Editing a minibinder against a Sulfitobacter phosphatase-domain protein

The binder covers a broad surface on its target, a tyrosine specific protein phosphatases domain-containing protein from Sulfitobacter. That surface comprises a strand, the loop following it and the surrounding helices. All structures and binding effects described here are computed, and none is measured.

Target sequence: MARPLAIHRDLQAIQRSGVNTVVSLLEPTEAENVGLAKQGETCAELGLAFINHPIRDMHLPQPNSFAALAGGLASRMRNGEHVAVHCFASIGRSGMLSCAILGHFGYGPDTAIEHVSKMRGVPVPDTTEQAAFIREILEKPTTAS

Starting binder, 64 residues: SKEAAEELMEEIAERLEEDSGGRVRPLLVENPKGEYIILIEVIFTDDDGIEKTYEIITPVPSDN

A model of the two together, with the target as the first chain:
Amino acid sequence: MARPLAIHRDLQAIQRSGVNTVVSLLEPTEAENVGLAKQGETCAELGLAFINHPIRDMHLPQPNSFAALAGGLASRMRNGEHVAVHCFASIGRSGMLSCAILGHFGYGPDTAIEHVSKMRGVPVPDTTEQAAFIREILEKPTTAS
Amino acid sequence: SKEAAEELMEEIAERLEEDSGGRVRPLLVENPKGEYIILIEVIFTDDDGIEKTYEIITPVPSDN
Repeated sequence: MARPLAIHRDLQAIQRSGVNTVVSLLEPTEAENVGLAKQGETCAELGLAFINHPIRDMHLPQPNSFAALAGGLASRMRNGEHVAVHCFASIGRSGMLSCAILGHFGYGPDTAIEHVSKMRGVPVPDTTEQAAFIREILEKPTTAS
Repeated sequence: SKEAAEELMEEIAERLEEDSGGRVRPLLVENPKGEYIILIEVIFTDDDGIEKTYEIITPVPSDN
């Protein structure tokens, strides 16, 4: 019995701010545990596109699928779309995706990390391995560039 | 322009705060080509005090 009113309020505010797509990096059990099991359904009701790309907390994503996600989001953003990225418990998973997206907008790894860390008010990402992953992705883009 | 980007950023932040009561931290950044991107952290709190954080990324449109 999740708290559907709070999630609806929150996602409605996101939708009204101009966001077109919500990306969740939660694993299914995490989403259930924090009352977000119905996030995808709620997004559909509000007309938000919903993408779930599960990454285990404190771990690295699959490089090729993650790069494709970031590139696809960046392309949609250049066409005027706004994206909200979400994870929970830690900041490293969403931080990696935010940095990867910034890489498609011409930021180097150190600058992307700096900007996302400043936005969050804490150092991003959570682990040395995640930081190395960001550096690898941004210094060696996998798209045809 | 930077002024247009700041206006958009402030509008988004105000709307998020007004609609949800969320805590909003906006940041405007500029890439090497002079293009602006708005980064926003918004933290929503439910009635049990559980916080949920979203990172919003909004490139400012090129003037077309």

The binder's third strand pairs with target V83 and V85 through backbone hydrogen bonds. Its helix rests on target A13, I14 and S17, while its first two strands cover target L102, Y107, H115 and M119. Each candidate is made from and compared with the template, the best design so far.

1. I12→A/L39→V/E51→W/E55→Y is predicted to diminish binding. On the second strand, the shorter V39 keeps target M119 but no longer reaches L102 or H115. On the third, Y55 gives up hydrogen bonds to target S94 and S98 and trades a salt bridge with R120 for a hydrogen bond. Either change could matter, whereas binder positions 12 and 51 make little contact. The template stays.

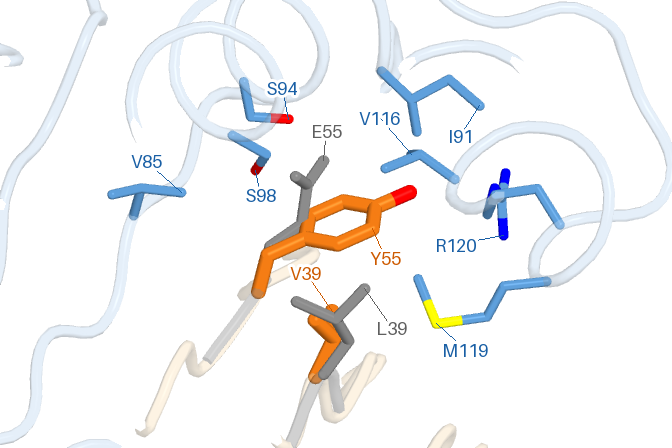
Binder edits E55→Y and L39→V near target S94, S98, M119 and R120, with old side chains gray, new ones orange and target residues blue. Throughout, dashed lines are the polar contacts of just the one model drawn; a bond that most other predictions lack is treated as absent in the text.

2. L16→F/E35→L/F44→H/Y54→Q is expected to hurt binding severely and is dropped. In the template, binder L16, F44 and Y54 all lie against target I14, and binder E35 forms a salt bridge with target R78. The candidate cannot be placed reliably, so its contacts are unknown. Disruption of the hydrophobic cluster around I14 is one plausible cause.

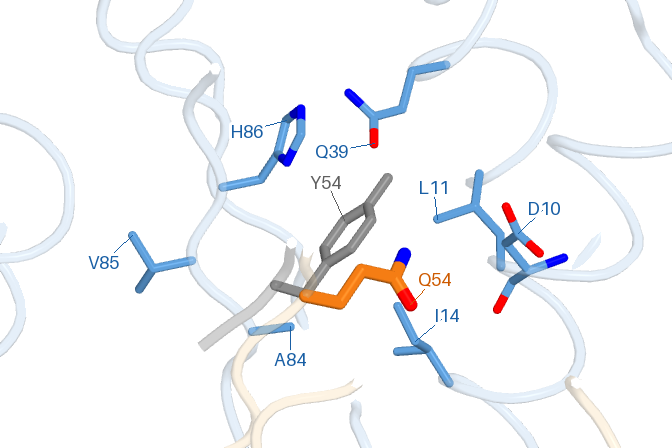
Binder edit Y54→Q, overlaid on the template's pose, near target L11, I14, Q39 and H86.

3. T53→P/E55→I is predicted to boost binding. On the third strand, P53 settles against target A89 and S90, and its backbone hydrogen bond moves from target H86 to S90. Binder I55 loses glutamate's polar side-chain contacts but keeps the strand pairing and adds packing against target V85 and S90. Nonpolar shape may suit this stretch, though the two contributions cannot be separated. Both edits enter the template.

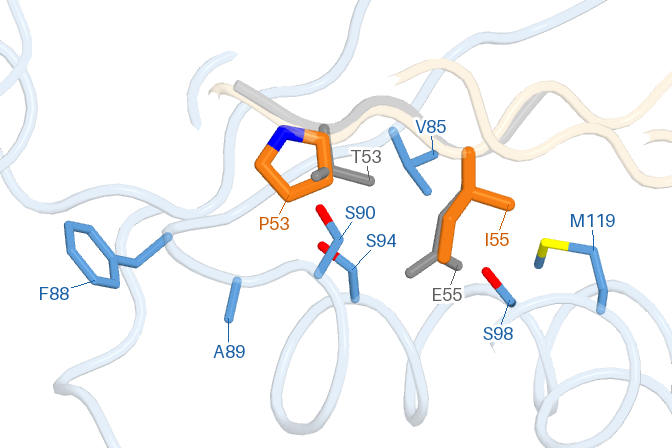
Binder edits E55→I and T53→P beside target V85, A89, S90 and S94.

4. V29→I/F44→L leaves predicted binding about the same. On the first strand, I29 extends beyond target H115 to L102 and Y107, while L44 on the second touches target D10 and I14 as phenylalanine does. Elsewhere, binder P59 loses target F105. The added packing brings no evident net benefit, and the template stays.

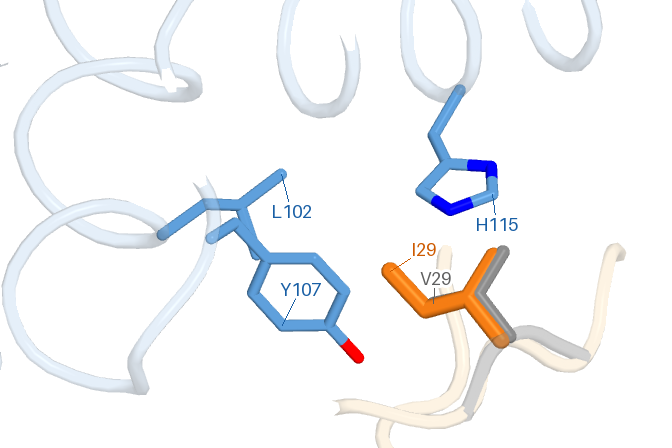
Binder edit V29→I beside target L102, Y107 and H115.

5. L39→K/I50→T is expected to hurt binding. K39 gains a hydrogen bond to target S98 but loses L102 and H115, while T50 picks up target F88. One likely cost is placing a charge in a largely nonpolar patch, where a hydrogen bond may not repay the loss of surrounding water. Neither edit is kept.

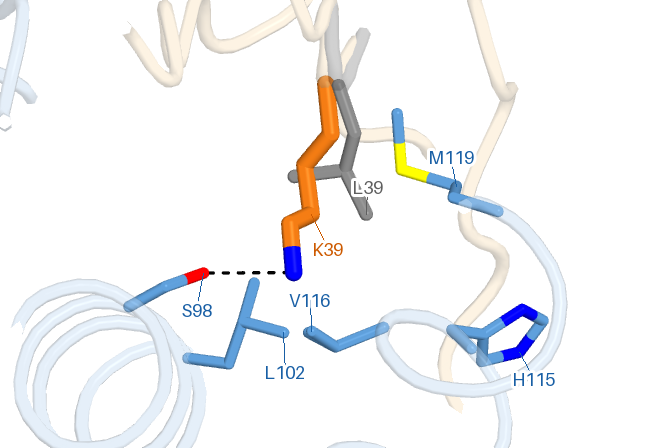
Binder edit L39→K among target S98, L102, H115 and M119.

6. With P53→V/Y54→R, predicted binding holds roughly level. V53 retains the backbone hydrogen bond to target S90, and R54 reproduces tyrosine's contacts with target I14, H86 and Q39. Arginine's long stem and polar tip apparently stand in for the ring and hydroxyl. The template is unchanged.

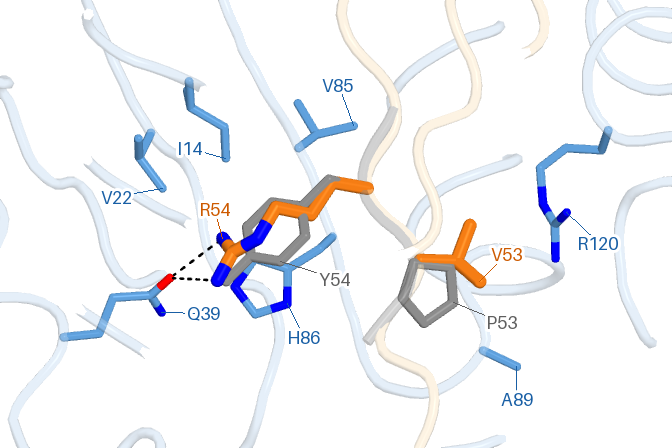
Binder edits Y54→R and P53→V near target I14, Q39, H86 and A89.

7. V29→I/E41→L is expected to help binding. I29 again reaches target L102 and Y107. On the second strand, L41 gives up the salt bridge to target R120 but still lies against M119 and R120, whose long side chains offer nonpolar surface. Candidate 4 contains V29→I without a gain, which hints at a role for L41, but that edit is not tested alone. Both join the template.

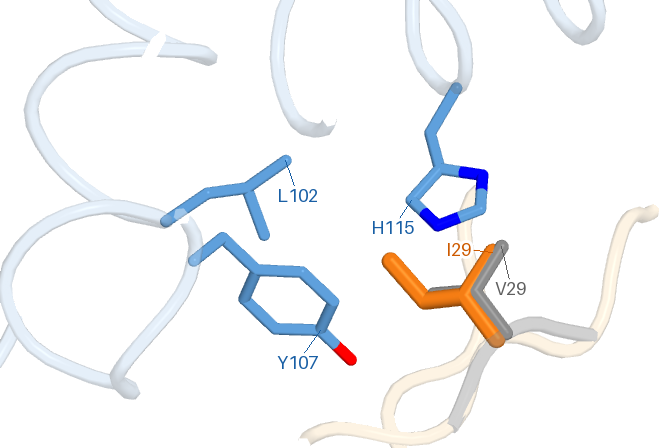
Binder edit V29→I with target L102, Y107 and H115 around it.

8. L16→H/P53→Q is predicted to diminish binding sharply. In the binder's helix, H16 keeps target S17 but loses A13 and I14, and binder F44 also parts from I14. Q53 leaves target A89 and S90 for a hydrogen bond to R120. The polar replacements seem to loosen two separate anchors, and both are discarded.

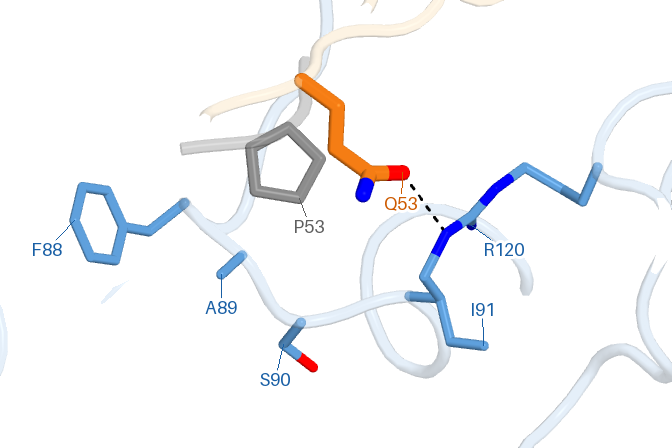
Binder edit P53→Q near target A89, S90 and R120.

9. L8→M/K33→R/I50→R/T58→A is predicted to boost binding. On the third strand, R50 lies against target V34, whereas I50 has no lasting contact, although binder K52 loses its own hold on V34. Binder M8 grazes target H82, A58 keeps threonine's contact with that histidine, and R33 stays clear of the interface. These small shifts do not clearly explain the gain. All four edits pass into the template.

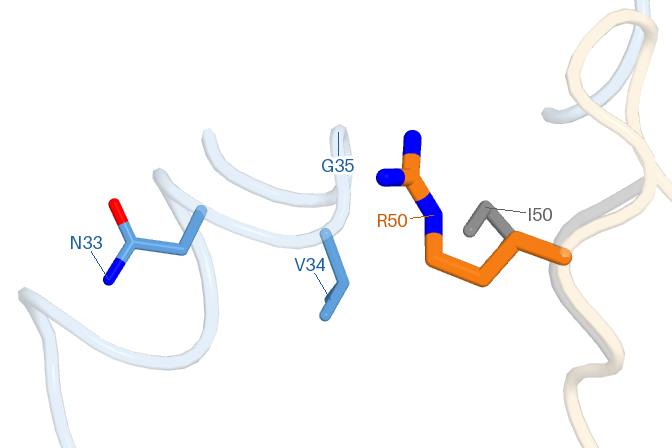
Binder edit I50→R beside target N33, V34 and G35.

10. E18→R/I57→M makes little difference to predicted binding. Helix position 18 has no stable target partner before or after. On the third strand, M57 keeps isoleucine's contacts and adds target I101 and L102, but binder I37 loses L102, so packing may simply be redistributed. The template stands.

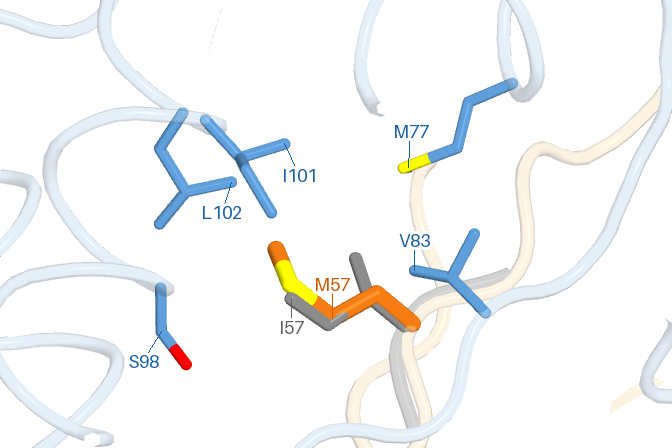
Binder edit I57→M among target M77, V83, I101 and L102.

11. F44→L/I57→M is expected neither to help nor to hurt binding appreciably. M57 makes the same exchange as before, and L44 preserves contact with target D10 and I14. Together with candidates 4 and 10, this suggests that both positions tolerate a similar hydrophobic side chain. Neither edit is adopted.

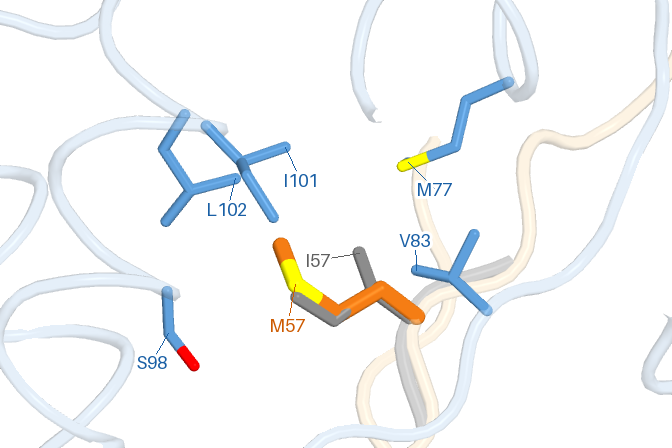
Binder edit I57→M near target M77, V83, S98, I101 and L102.

12. N31→H/K52→G is predicted to diminish binding. On the first strand, H31 keeps the hydrogen bonds to target F105 and Y107 and adds packing against F105. G52 loses lysine's contact with target L36, and binder R50 slips off target V34. Glycine may also make the third strand too flexible, though its effect is not isolated. The template stays.

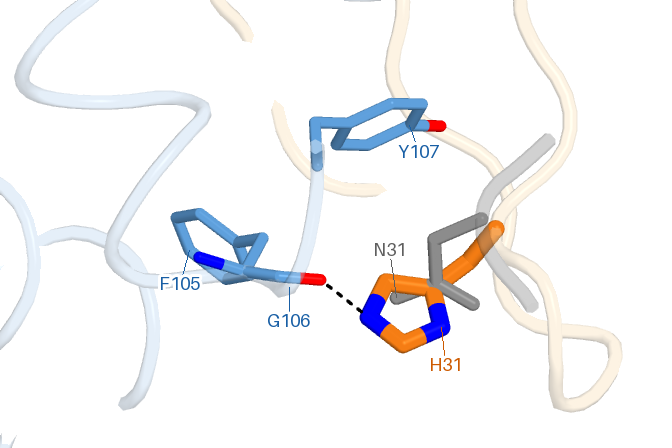
Binder edit N31→H beside target F105, G106 and Y107.

13. I29→P/R50→I/I55→E/A58→I is expected to hurt binding. P29 loses target L102 and I50 loses target V34, while I58 still meets target H82. E55 recovers hydrogen bonds to target S94 and S98 but gives up side-chain packing against V85. The lost packing, or proline's poor fit within a strand, may outweigh those bonds. The candidate is set aside.

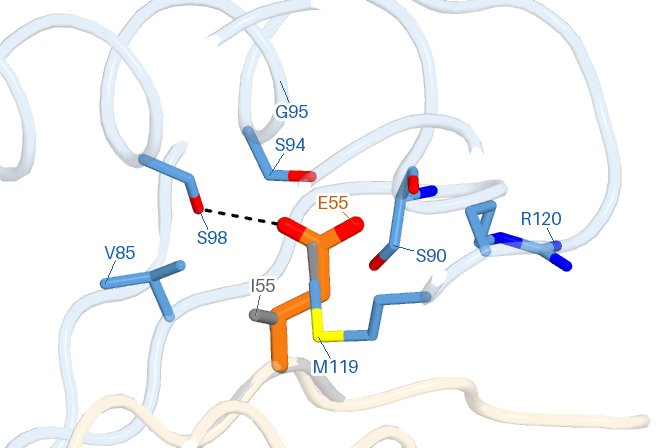
Binder edit I55→E among target V85, S90, S94 and S98.

14. S20→Y/P53→N is predicted to diminish binding. In the helix, Y20 leans on target R9, which serine only brushes. N53 keeps target A89 and the backbone hydrogen bond to S90 but no longer packs against S90, and binder R50 loses target V34. A looser fit along the third strand is a possible cause, as is tyrosine's bulk. Neither edit is retained.

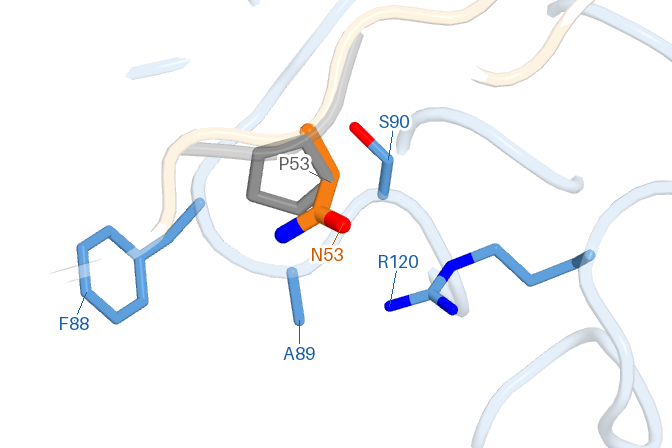
Binder edit P53→N near target F88, A89 and S90.

15. S20→T/L27→A is expected to hurt binding. T20, like serine, only skims the target. On the first strand, A27 retains target M119 but falls short of K118. Binder L16 also loses target I14, and binder T45 its backbone hydrogen bond to target R9, so the cost may extend beyond the edited sites. The template stays.

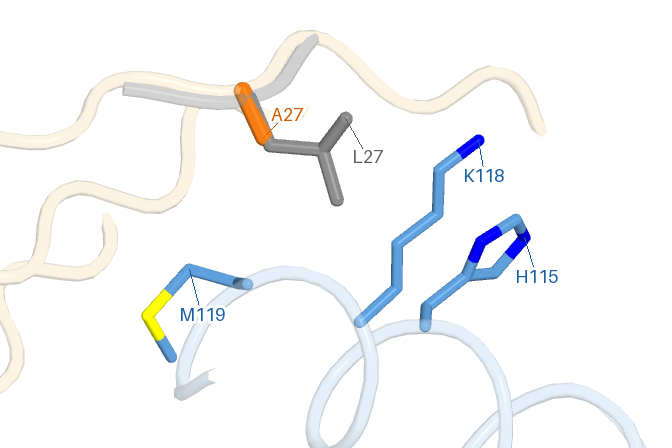
Binder edit L27→A beside target H115, K118 and M119.

16. I12→S/L41→D/R50→T/P59→Y is predicted to diminish binding and is not kept. S12 gains a hydrogen bond to the backbone of target S17, D41 forms a salt bridge with target R120, and Y59 spreads from target M77 to R78 and F105. However, T50 loses target V34, and binder I57 no longer packs against target V83. Those losses, or the cost of partly burying polar groups, may outweigh the new contacts.

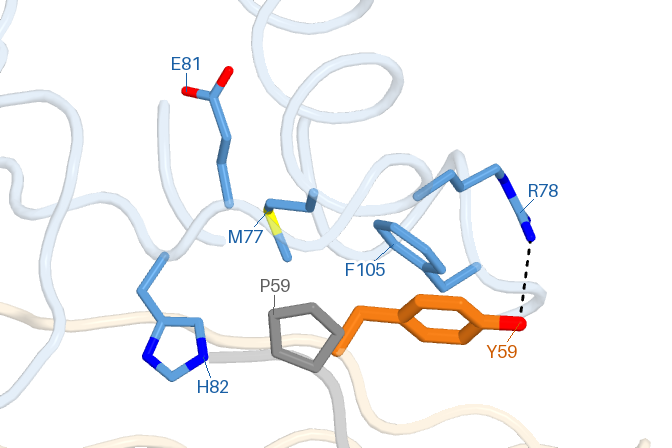
Binder edit P59→Y near target M77, R78 and F105.

The best design overall is candidate 9, which carries L8→M/V29→I/K33→R/E41→L/I50→R/T53→P/E55→I/T58→A. It is predicted to bind far better than the starting design, and its interface is modelled with confidence.

Final binder: SKEAAEEMMEEIAERLEEDSGGRVRPLLIENPRGEYIILILVIFTDDDGREKPYIIIAPVPSDN

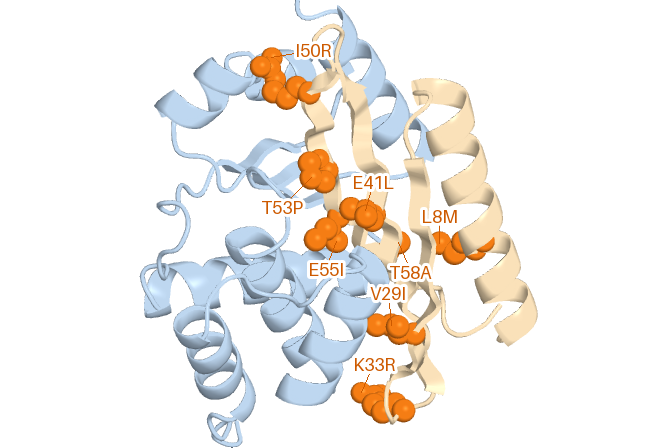
The final complex, with the target pale blue, the binder pale orange and side chains that differ from the start as orange spheres.

Against this target, the predictions favor a binder strand paired with target V83 and V85 and surrounded by mostly nonpolar packing. Along that strand, they favor proline at 53 against target A89 and S90, isoleucine at 55 against target V85, and isoleucine or methionine at 57. Position 54 suits a long side chain with a polar tip for target Q39, and the pair V53/R54 is tolerated. Binder R50 and K52 supply the reach to cover target V34 and L36.

On either side, the predictions favor leucine at binder position 16 and phenylalanine or leucine at 44 around target I14. They also favor aliphatic side chains at binder positions 27, 29, 39 and 41, across the target patch formed by L102, H115, M119 and R120. Candidates that shrink these anchors or make them polar fare worse, although the evidence comes from combined edits. The trade to avoid is giving up close packing for an extra hydrogen bond or salt bridge.